Sequence edits to a minibinder against a DUF465 domain-containing protein

The target was a DUF465 domain-containing protein from Myxococcota.

Target sequence: MTREATRMSPRRQSMARTRRSSDPEFLMSRLEKKHSKLDSRVSELTERPYLTPAEQMEARRLKKKKLELKDQLRQMRSD

Starting binder sequence: SMKLNLVRTYMRSIEDAISTARNHGMSKESLEDVYDDGEDDLDFVRENASPGMVRRYKSLLKQARELIEAQ

Computed backbone of the complex, before any changes:
Amino acid sequence: MTREATRMSPRRQSMARTRRSSDPEFLMSRLEKKHSKLDSRVSELTERPYLTPAEQMEARRLKKKKLELKDQLRQMRSD
Amino acid sequence: SMKLNLVRTYMRSIEDAISTARNHGMSKESLEDVYDDGEDDLDFVRENASPGMVRRYKSLLKQARELIEAQ
């Protein structure tokens, strides 16, 4: 049995970690990373002098997602 | 609950991306980013959502994958 096959099992990893994906500290760190990545992507699009209609819609989508994550982060800090 | 609301947010994010890609177009890079983020969140979704929601979430990931491969 190779370690690669064992490591690639999503079910085993999930069960072995038992709610690590839901741990408040790990969840907050994940949300902060997602927010930072969205912030960078939004900045890249909005720094361009011209956007296609598709890029305009993508920028709107990303800004909405960024705002939603910021609200979630704020709620977690209140708890 | 906050965790269930977050699952719903993740699902809406993927739904919005698929709709944007189909109706307006989206770069392959952006679609791959959506897919990769969605896969990273799958364990959280499994832990905090009903089996029906988990099935829906996986279906959304499959749709994103299909759009990526169609490009």
């Amino acid at each position: 049995m190779t370690r690669e096959a064992t490591r690639m099992s999503p079910r085993r990893q999930s069960m072995a970690r038992t709610r690590r994906s839901s741990d408040p500290e790990f969840l907050m760190s994940r949300l902060e990373k997602k927010h930072s990545k969205l912030d960078s992507r939004v900045s890249e699009l909005t720094e361009r002098p011209y956007l296609t209609p598709a890029e305009q819609m993508e920028a709107r989508r990303l800004k909405k997602k960024k705002l939603e994550l910021k609200d979630q982060l704020r709620q977690m800090r209140s708890d | 609950s906050m965790k269930l609301n977050l699952v719903r947010t993740y699902m809406r994010s993927i739904e919005d991306a698929i709709s944007t890609a189909r109706n307006h177009g989206m770069s392959k890079e952006s679609l791959e980013d959506v897919y990769d983020d969605g896969e990273d969140d799958l364990d959280f979704v499994r832990e905090n959502a009903s089996p029906g929601m988990v099935r829906r979430y996986k279906s959304l990931l499959k749709q994103a994958r299909e759009l990526i491969e169609a490009q």

All structures and binding outcomes described here were computed predictions, not measurements.

The first candidate introduced A17K into the starting binder, which served as the initial template. Binder Ala17 had rested against target Arg61. Predicted affinity fell far below that of the template. Lys17 found no lasting partner, and binder Asp16 lost its salt bridge to target Lys64. A long, positive side chain was probably a poor neighbour for the arginine.

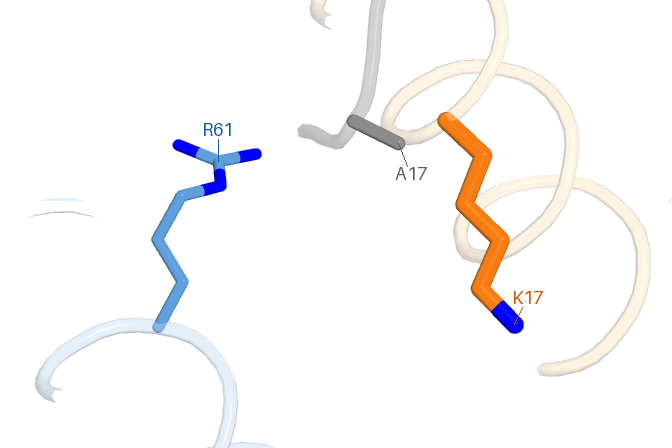
A17K beside target Arg61, with the old side chain in gray, the new one in orange and target residues in blue. Dashes in these pictures mark polar contacts in a single prediction; a bond that most other predictions lack is treated as absent in the text.

The next candidate combined M2A, K3E, E47S and N48A. Binder Met2 had touched target Met76, while the other three residues had hydrogen bonded to target Ser22, with Glu47 also reaching Ser21. This variant was predicted to be a far weaker binder than the template. Ser47 only grazed target Ser22, and the other new residues made no steady contact, suggesting that this end of the interface had lost its anchors.

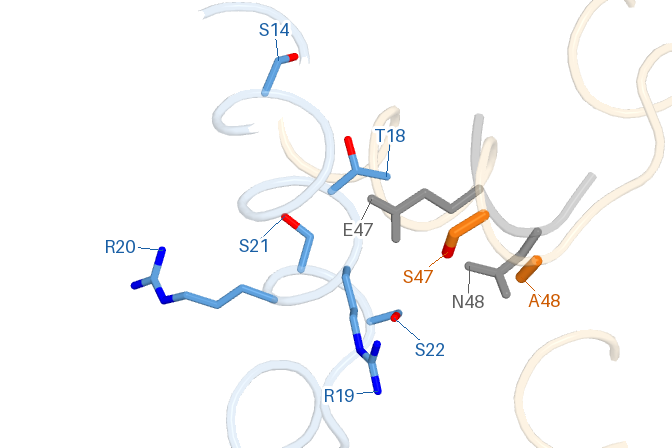
E47S and N48A near target Arg19, Arg20, Ser21 and Ser22.

L6E, R12K, S27N and F44L were tested together. Binder Leu6 had lain against target Leu27, Leu31 and Gln72, and Phe44 against target Ser21 and Leu27; binder Arg12 and Ser27 had made little or no contact. Carrying these edits, the binder was expected to be much weaker than the template. It could not be placed reliably on the target. A charge beside two leucines was a plausible cause, but was not tested alone.

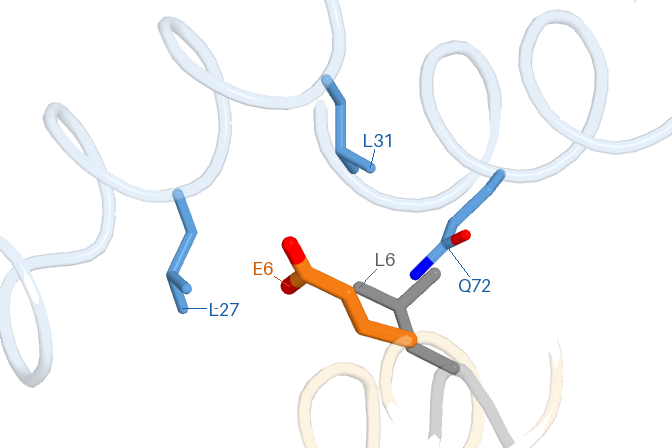
L6E with target Leu27, Leu31 and Gln72.

E47M replaced the binder glutamate that hydrogen bonded to target Ser21 and Ser22. With this edit, the binder was predicted to bind worse than the template. Met47 only brushed target Thr18 and Ser22, probably because a largely nonpolar side chain could not replace a carboxylate as a hydrogen bond acceptor.

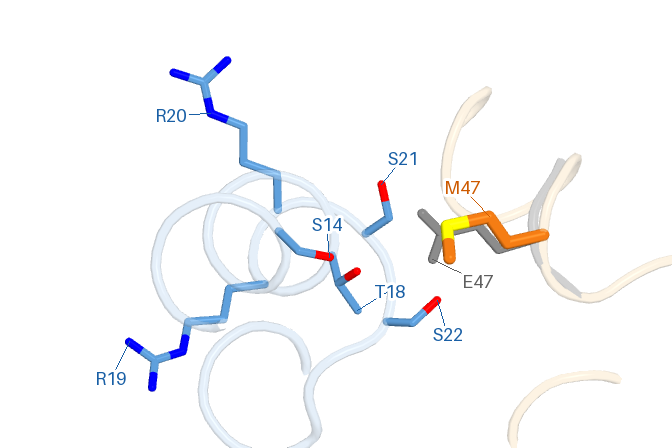
E47M near target Thr18, Ser21 and Ser22.

Another candidate carried L6I, M26K, V34T and D41E. Binder Leu6 had contacted target Leu27, Leu31 and Gln72, Met26 had touched target Glu58 and Arg61, Val34 had grazed that arginine, and Asp41 had paired with target Arg30 and Lys34. Under these edits, the modelled interface became weaker. Ile6 kept only target Gln72 and Lys26 disengaged, whereas Thr34 stayed marginal and Glu41 preserved both salt bridges. Reduced packing may have explained the decline.

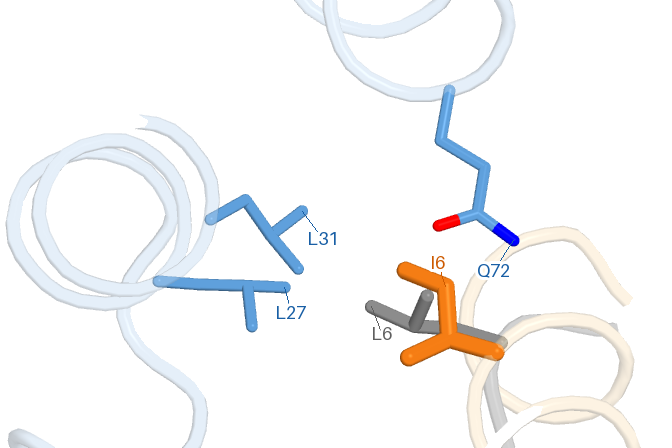
L6I with target Leu27, Leu31 and Gln72.

M2P, T20L, N23E and H24N altered the first helix. Binder Met2 and His24 had touched target Met76 and Met57, respectively, while Thr20 had made only glancing contacts and Asn23 no steady ones. Predicted affinity diminished relative to the template. Leu20 settled against target Met57 and Arg61, but Pro2 and Asn24 gave up the methionine contacts, losses that apparently outweighed the gain.

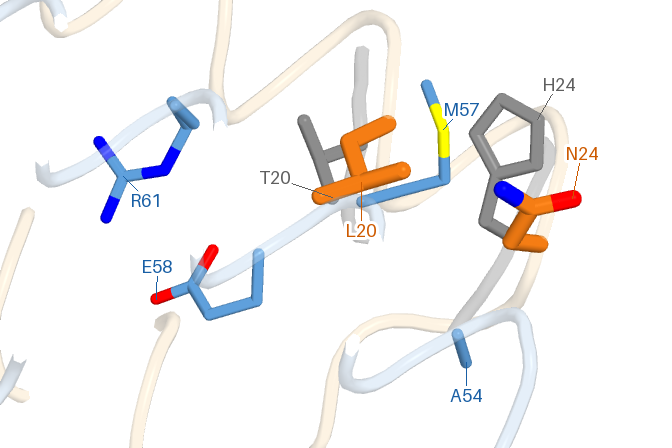
T20L and H24N with target Ala54, Met57, Glu58 and Arg61.

Y10R, S30R, D33R and R46H followed. Binder Tyr10 had lain against target Leu31 and Lys34, Ser30 had hydrogen bonded to target Arg41 and Glu58, and Asp33 had paired with target Lys37; Arg46 had no steady partner. The variant was modelled as a far weaker binder than the template. No dependable binding arrangement emerged, probably because three new arginines faced an already positive surface.

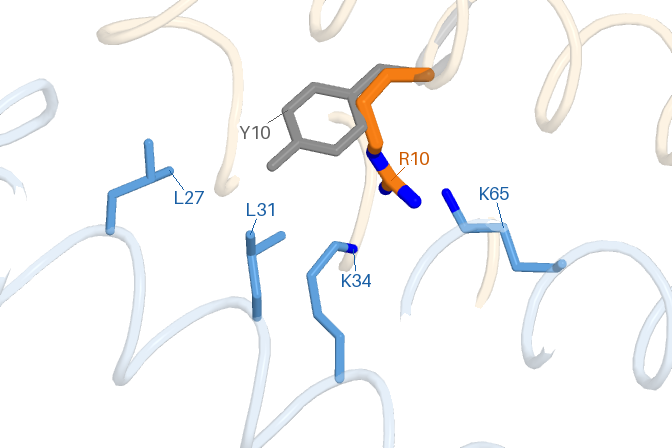
Y10R laid onto the template's pose, with target Leu27, Leu31, Lys34 and Lys65.

T9D changed a binder threonine that touched target Glu68. Carrying it, the binder was expected to be about as strong as the template. Asp9 contacted target Gln72 instead and hydrogen bonded to it, in what appeared to be an even exchange. The edit was not kept.

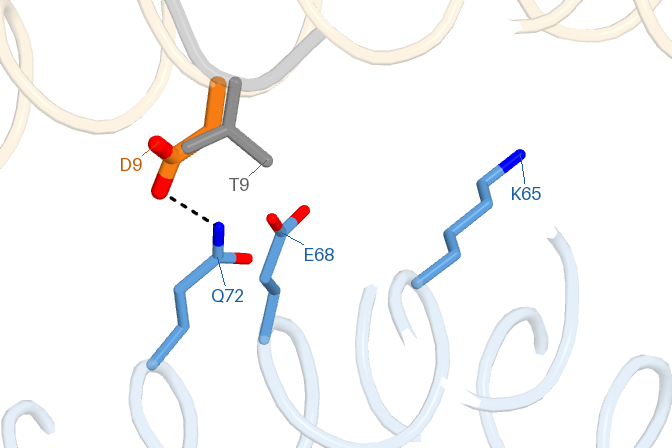
T9D with target Lys65, Glu68 and Gln72.

S13D replaced a binder serine that had touched and hydrogen bonded to target Lys65. With this edit, the binder was predicted to bind better than the template. Asp13 lay against both target Arg61 and Lys65 and formed a salt bridge with each. These residues were one helical turn apart, a spacing that probably let a single carboxylate benefit from both charges. This candidate became the template.

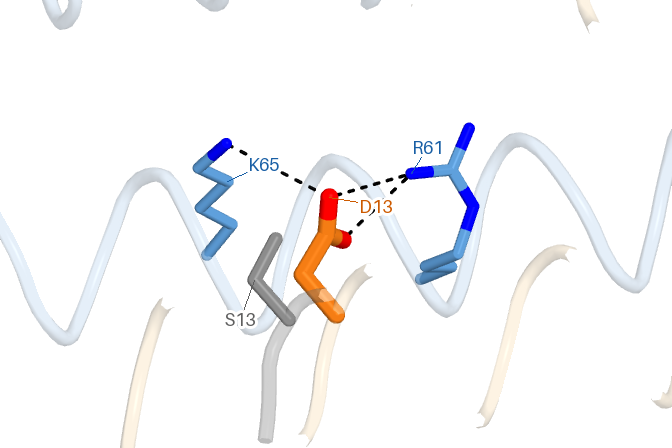
S13D with target Arg61 and Lys65.

D13N, D33R, D37N and E47D were then applied. Binder Asp13 had paired with target Arg61 and Lys65, Asp33 with target Lys37 and Arg41, and Asp37 with target Lys37; Glu47 had engaged target Arg19, Ser21 and Ser22. The computed interface became much weaker. The binder shifted, those salt bridges vanished, Arg33 approached the like charge of target Arg41, and the shorter Asp47 reached only target Ser21. Poorer charge matching probably contributed.

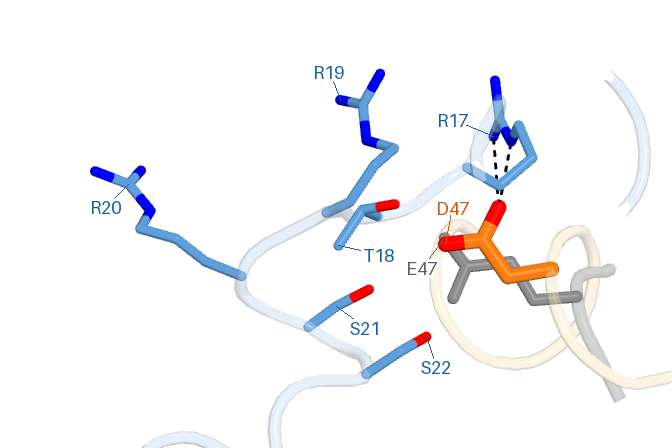
E47D near target Arg19, Arg20, Ser21 and Ser22.

The next edits were Y10L, A17V, F44L and N48D. Binder Tyr10 had rested on target Lys34, Ala17 on target Arg61, and Phe44 on target Ser21, Ser22 and Leu27, while Asn48 had grazed target Ser22. Predicted affinity dropped sharply from that of the template. Leu10 disengaged and Leu44 exchanged target Ser21 for Arg30, while Val17 and Asp48 kept similar contacts. These modest changes did not clearly explain so large a loss.

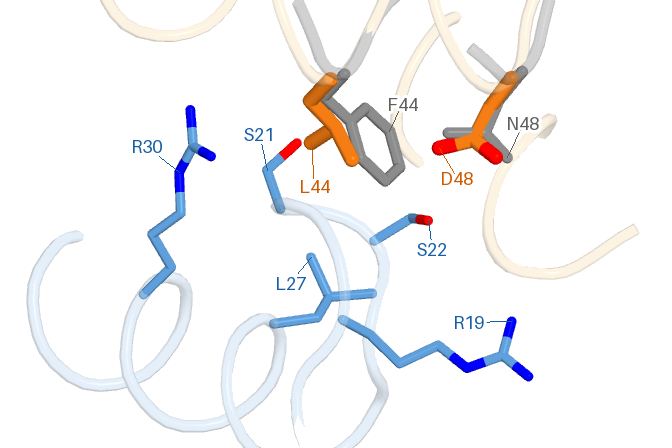
F44L and N48D with target Ser21, Ser22, Leu27 and Arg30.

M2F, L6I, T20I and D40E were introduced together. Binder Met2 had touched target Gln72 and Met76, Leu6 target Leu27, Leu31 and Gln72, and Thr20 target Met57; Asp40 had made a backbone hydrogen bond with target Arg30. This variant was predicted to be a stronger binder and became the template.

Phe2 extended its contacts to target Gln75, Ile20 added target Arg61, and the longer Glu40 formed salt bridges with target Arg30 and Lys33. Ile6 again kept only target Gln72. Broader packing and added charge pairing probably produced the gain, although no edit was isolated. L6I had also appeared in a less favored candidate and may simply have been tolerated.

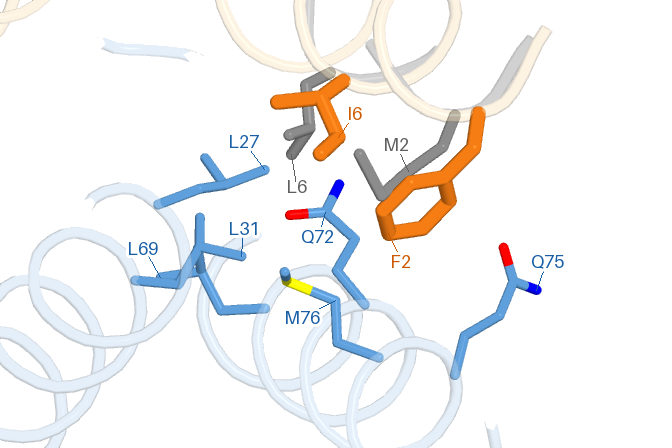
M2F and L6I with target Leu27, Leu31, Gln72, Gln75 and Met76.

Y10D replaced the binder tyrosine lying against target Lys34. Carrying it, the binder was expected to differ little in strength from the template, which was retained. Asp10 formed salt bridges with target Lys34 and Lys65, but binder Asp13 lost its bridge to target Lys65 and Glu40 its bridge to target Arg30. Charge pairs appeared to have been redistributed without net benefit.

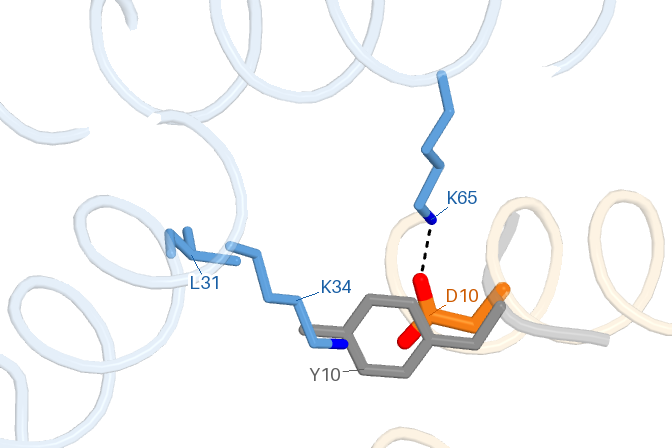
Y10D with target Leu31, Lys34 and Lys65.

Another candidate combined I6L, D13G, D41E and F44Y. Binder Ile6 had touched target Gln72, and Phe44 target Ser21, Ser22 and Leu27; Asp13 had bridged target Arg61 and Lys65, and Asp41 target Arg30 and Lys34. This binder was predicted to bind worse than the template. Leu6 regained target Leu27, and Glu41 and Tyr44 kept their partners, but Gly13 lost both salt bridges. That loss, perhaps with glycine's tendency to destabilize helices, was the likeliest explanation, though the other edits could not be excluded.

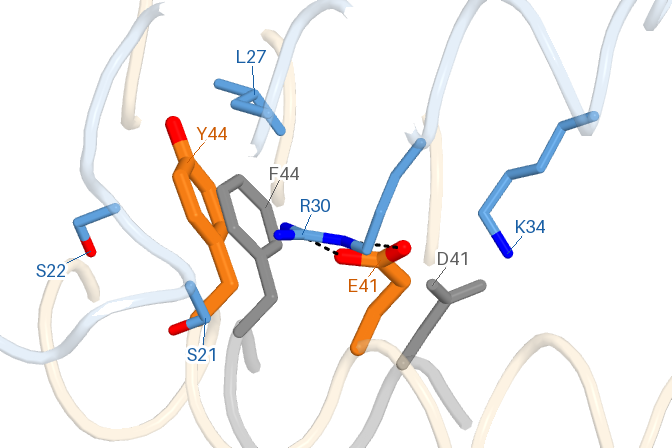
F44Y and D41E with target Ser21, Ser22, Leu27, Arg30 and Lys34.

D33L, E40F, D41P and N48H altered the second helix. The three binder acids had between them paired with target Arg30, Lys33, Lys34, Lys37 and Arg41, and Asn48 had hydrogen bonded to target Ser22. Under these edits, the predicted interface became far weaker. The binder's position was uncertain, so new contacts could not be assigned. Removing three acids probably undermined attraction to this basic stretch, and proline may have distorted the helix.

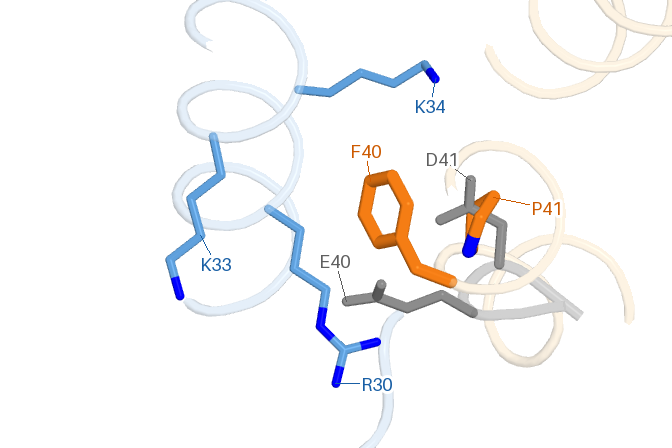
E40F and D41P with target Arg30, Lys33 and Lys34.

D37E lengthened a binder acid that had formed salt bridges with target Arg30 and Lys37. Predicted affinity stayed near that of the template, and the edit was not adopted. Glu37 paired with target Lys34 and Lys65 instead, while binder Glu40 lost its bridge to target Lys33. With several positive partners nearby, either side chain length seemed adequate.

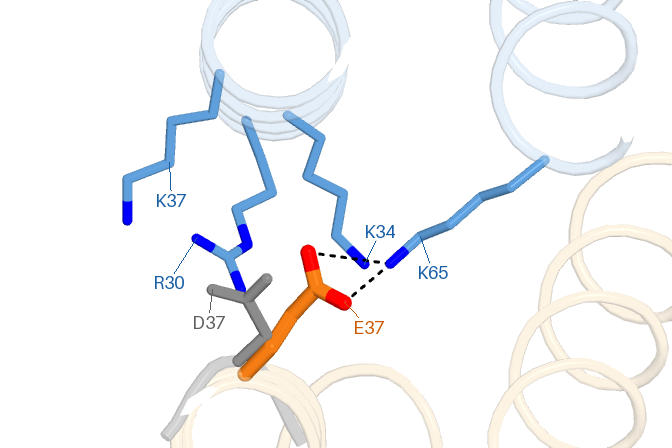
D37E with target Arg30, Lys34, Lys37 and Lys65.

D16W replaced a binder aspartate that had touched target Arg61 and paired with target Lys64. The variant was essentially no different from the template in predicted binding and was not carried forward. Trp16 spread across target Arg60, Arg61 and Lys64, where packing against the long side chains may have offset the lost salt bridge.

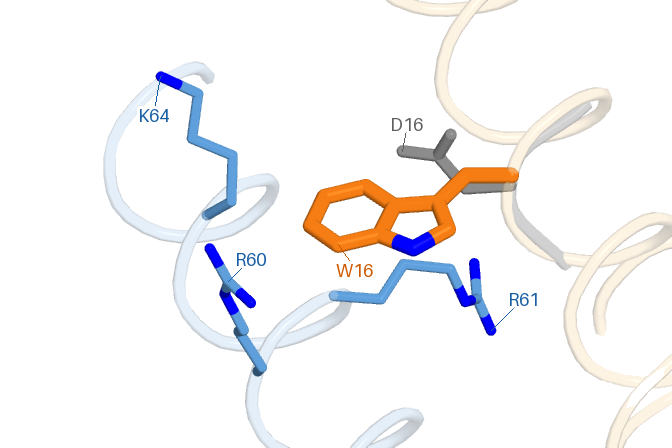
D16W with target Arg60, Arg61 and Lys64.

G25S, D37Y, E40M and F44I were tested together. Binder Gly25 had grazed target Ala54, Asp37 and Glu40 had between them paired with target Arg30, Lys33 and Lys37, and Phe44 had covered target Ser21, Ser22 and Leu27. Carrying these edits, the binder was expected to be far weaker than the template. Tyr37 and Met40 lay against basic target residues without salt bridges, Ile44 lost both serine contacts, and Ser25 had no steady partner. Packing apparently could not make up for these combined losses.

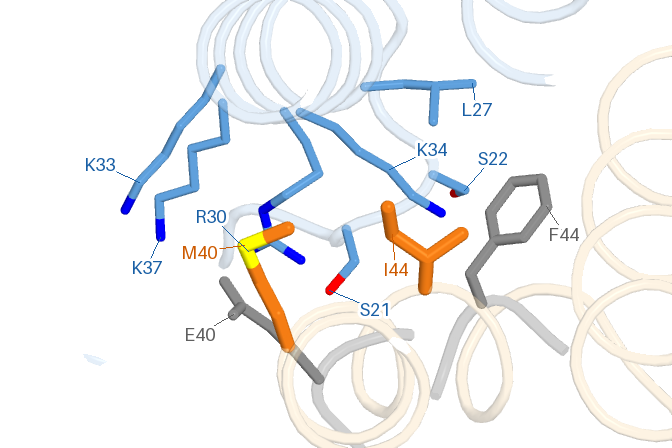
F44I and E40M with target Ser21, Ser22, Leu27, Arg30 and Lys33.

The best design overall carried M2F, L6I, S13D, T20I and D40E. Its interface was modelled with confidence, and it was predicted to bind far better than the starting binder.

Final binder sequence: SFKLNIVRTYMRDIEDAISIARNHGMSKESLEDVYDDGEEDLDFVRENASPGMVRRYKSLLKQARELIEAQ

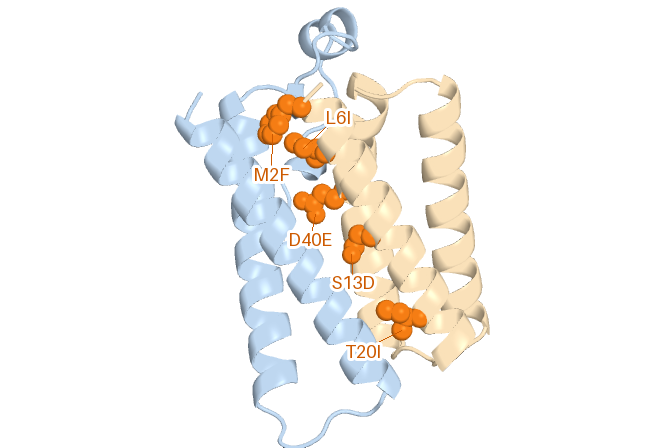
The final complex, with the target in pale blue, the binder in pale orange and side chains that differ from the start as orange spheres.

Overall, the predictions favored an acidic binder face against the target's lysines and arginines. The clearest single gain came from Asp13, which bridged target Arg61 and Lys65. On the second helix, acids at binder positions 33, 37, 40 and 41 matched the target stretch from Arg30 to Arg41, and Glu47 supplied hydrogen bonds around target Ser21 and Ser22. The favored packing residues, supported only by combined edits, were Phe2 against target Gln72, Gln75 and Met76, Ile20 against target Met57 and Arg61, and Phe44 against target Ser21, Ser22 and Leu27.

The binder tolerated aspartate at position 9 or 10, tryptophan at 16 and glutamate at 37. The predictions disfavored lysine in place of the small Ala17 and methionine in place of Glu47. They also disfavored combinations that pointed arginines at the basic surface, removed several interface acids, put a charge at position 6, or introduced proline or glycine into the helices.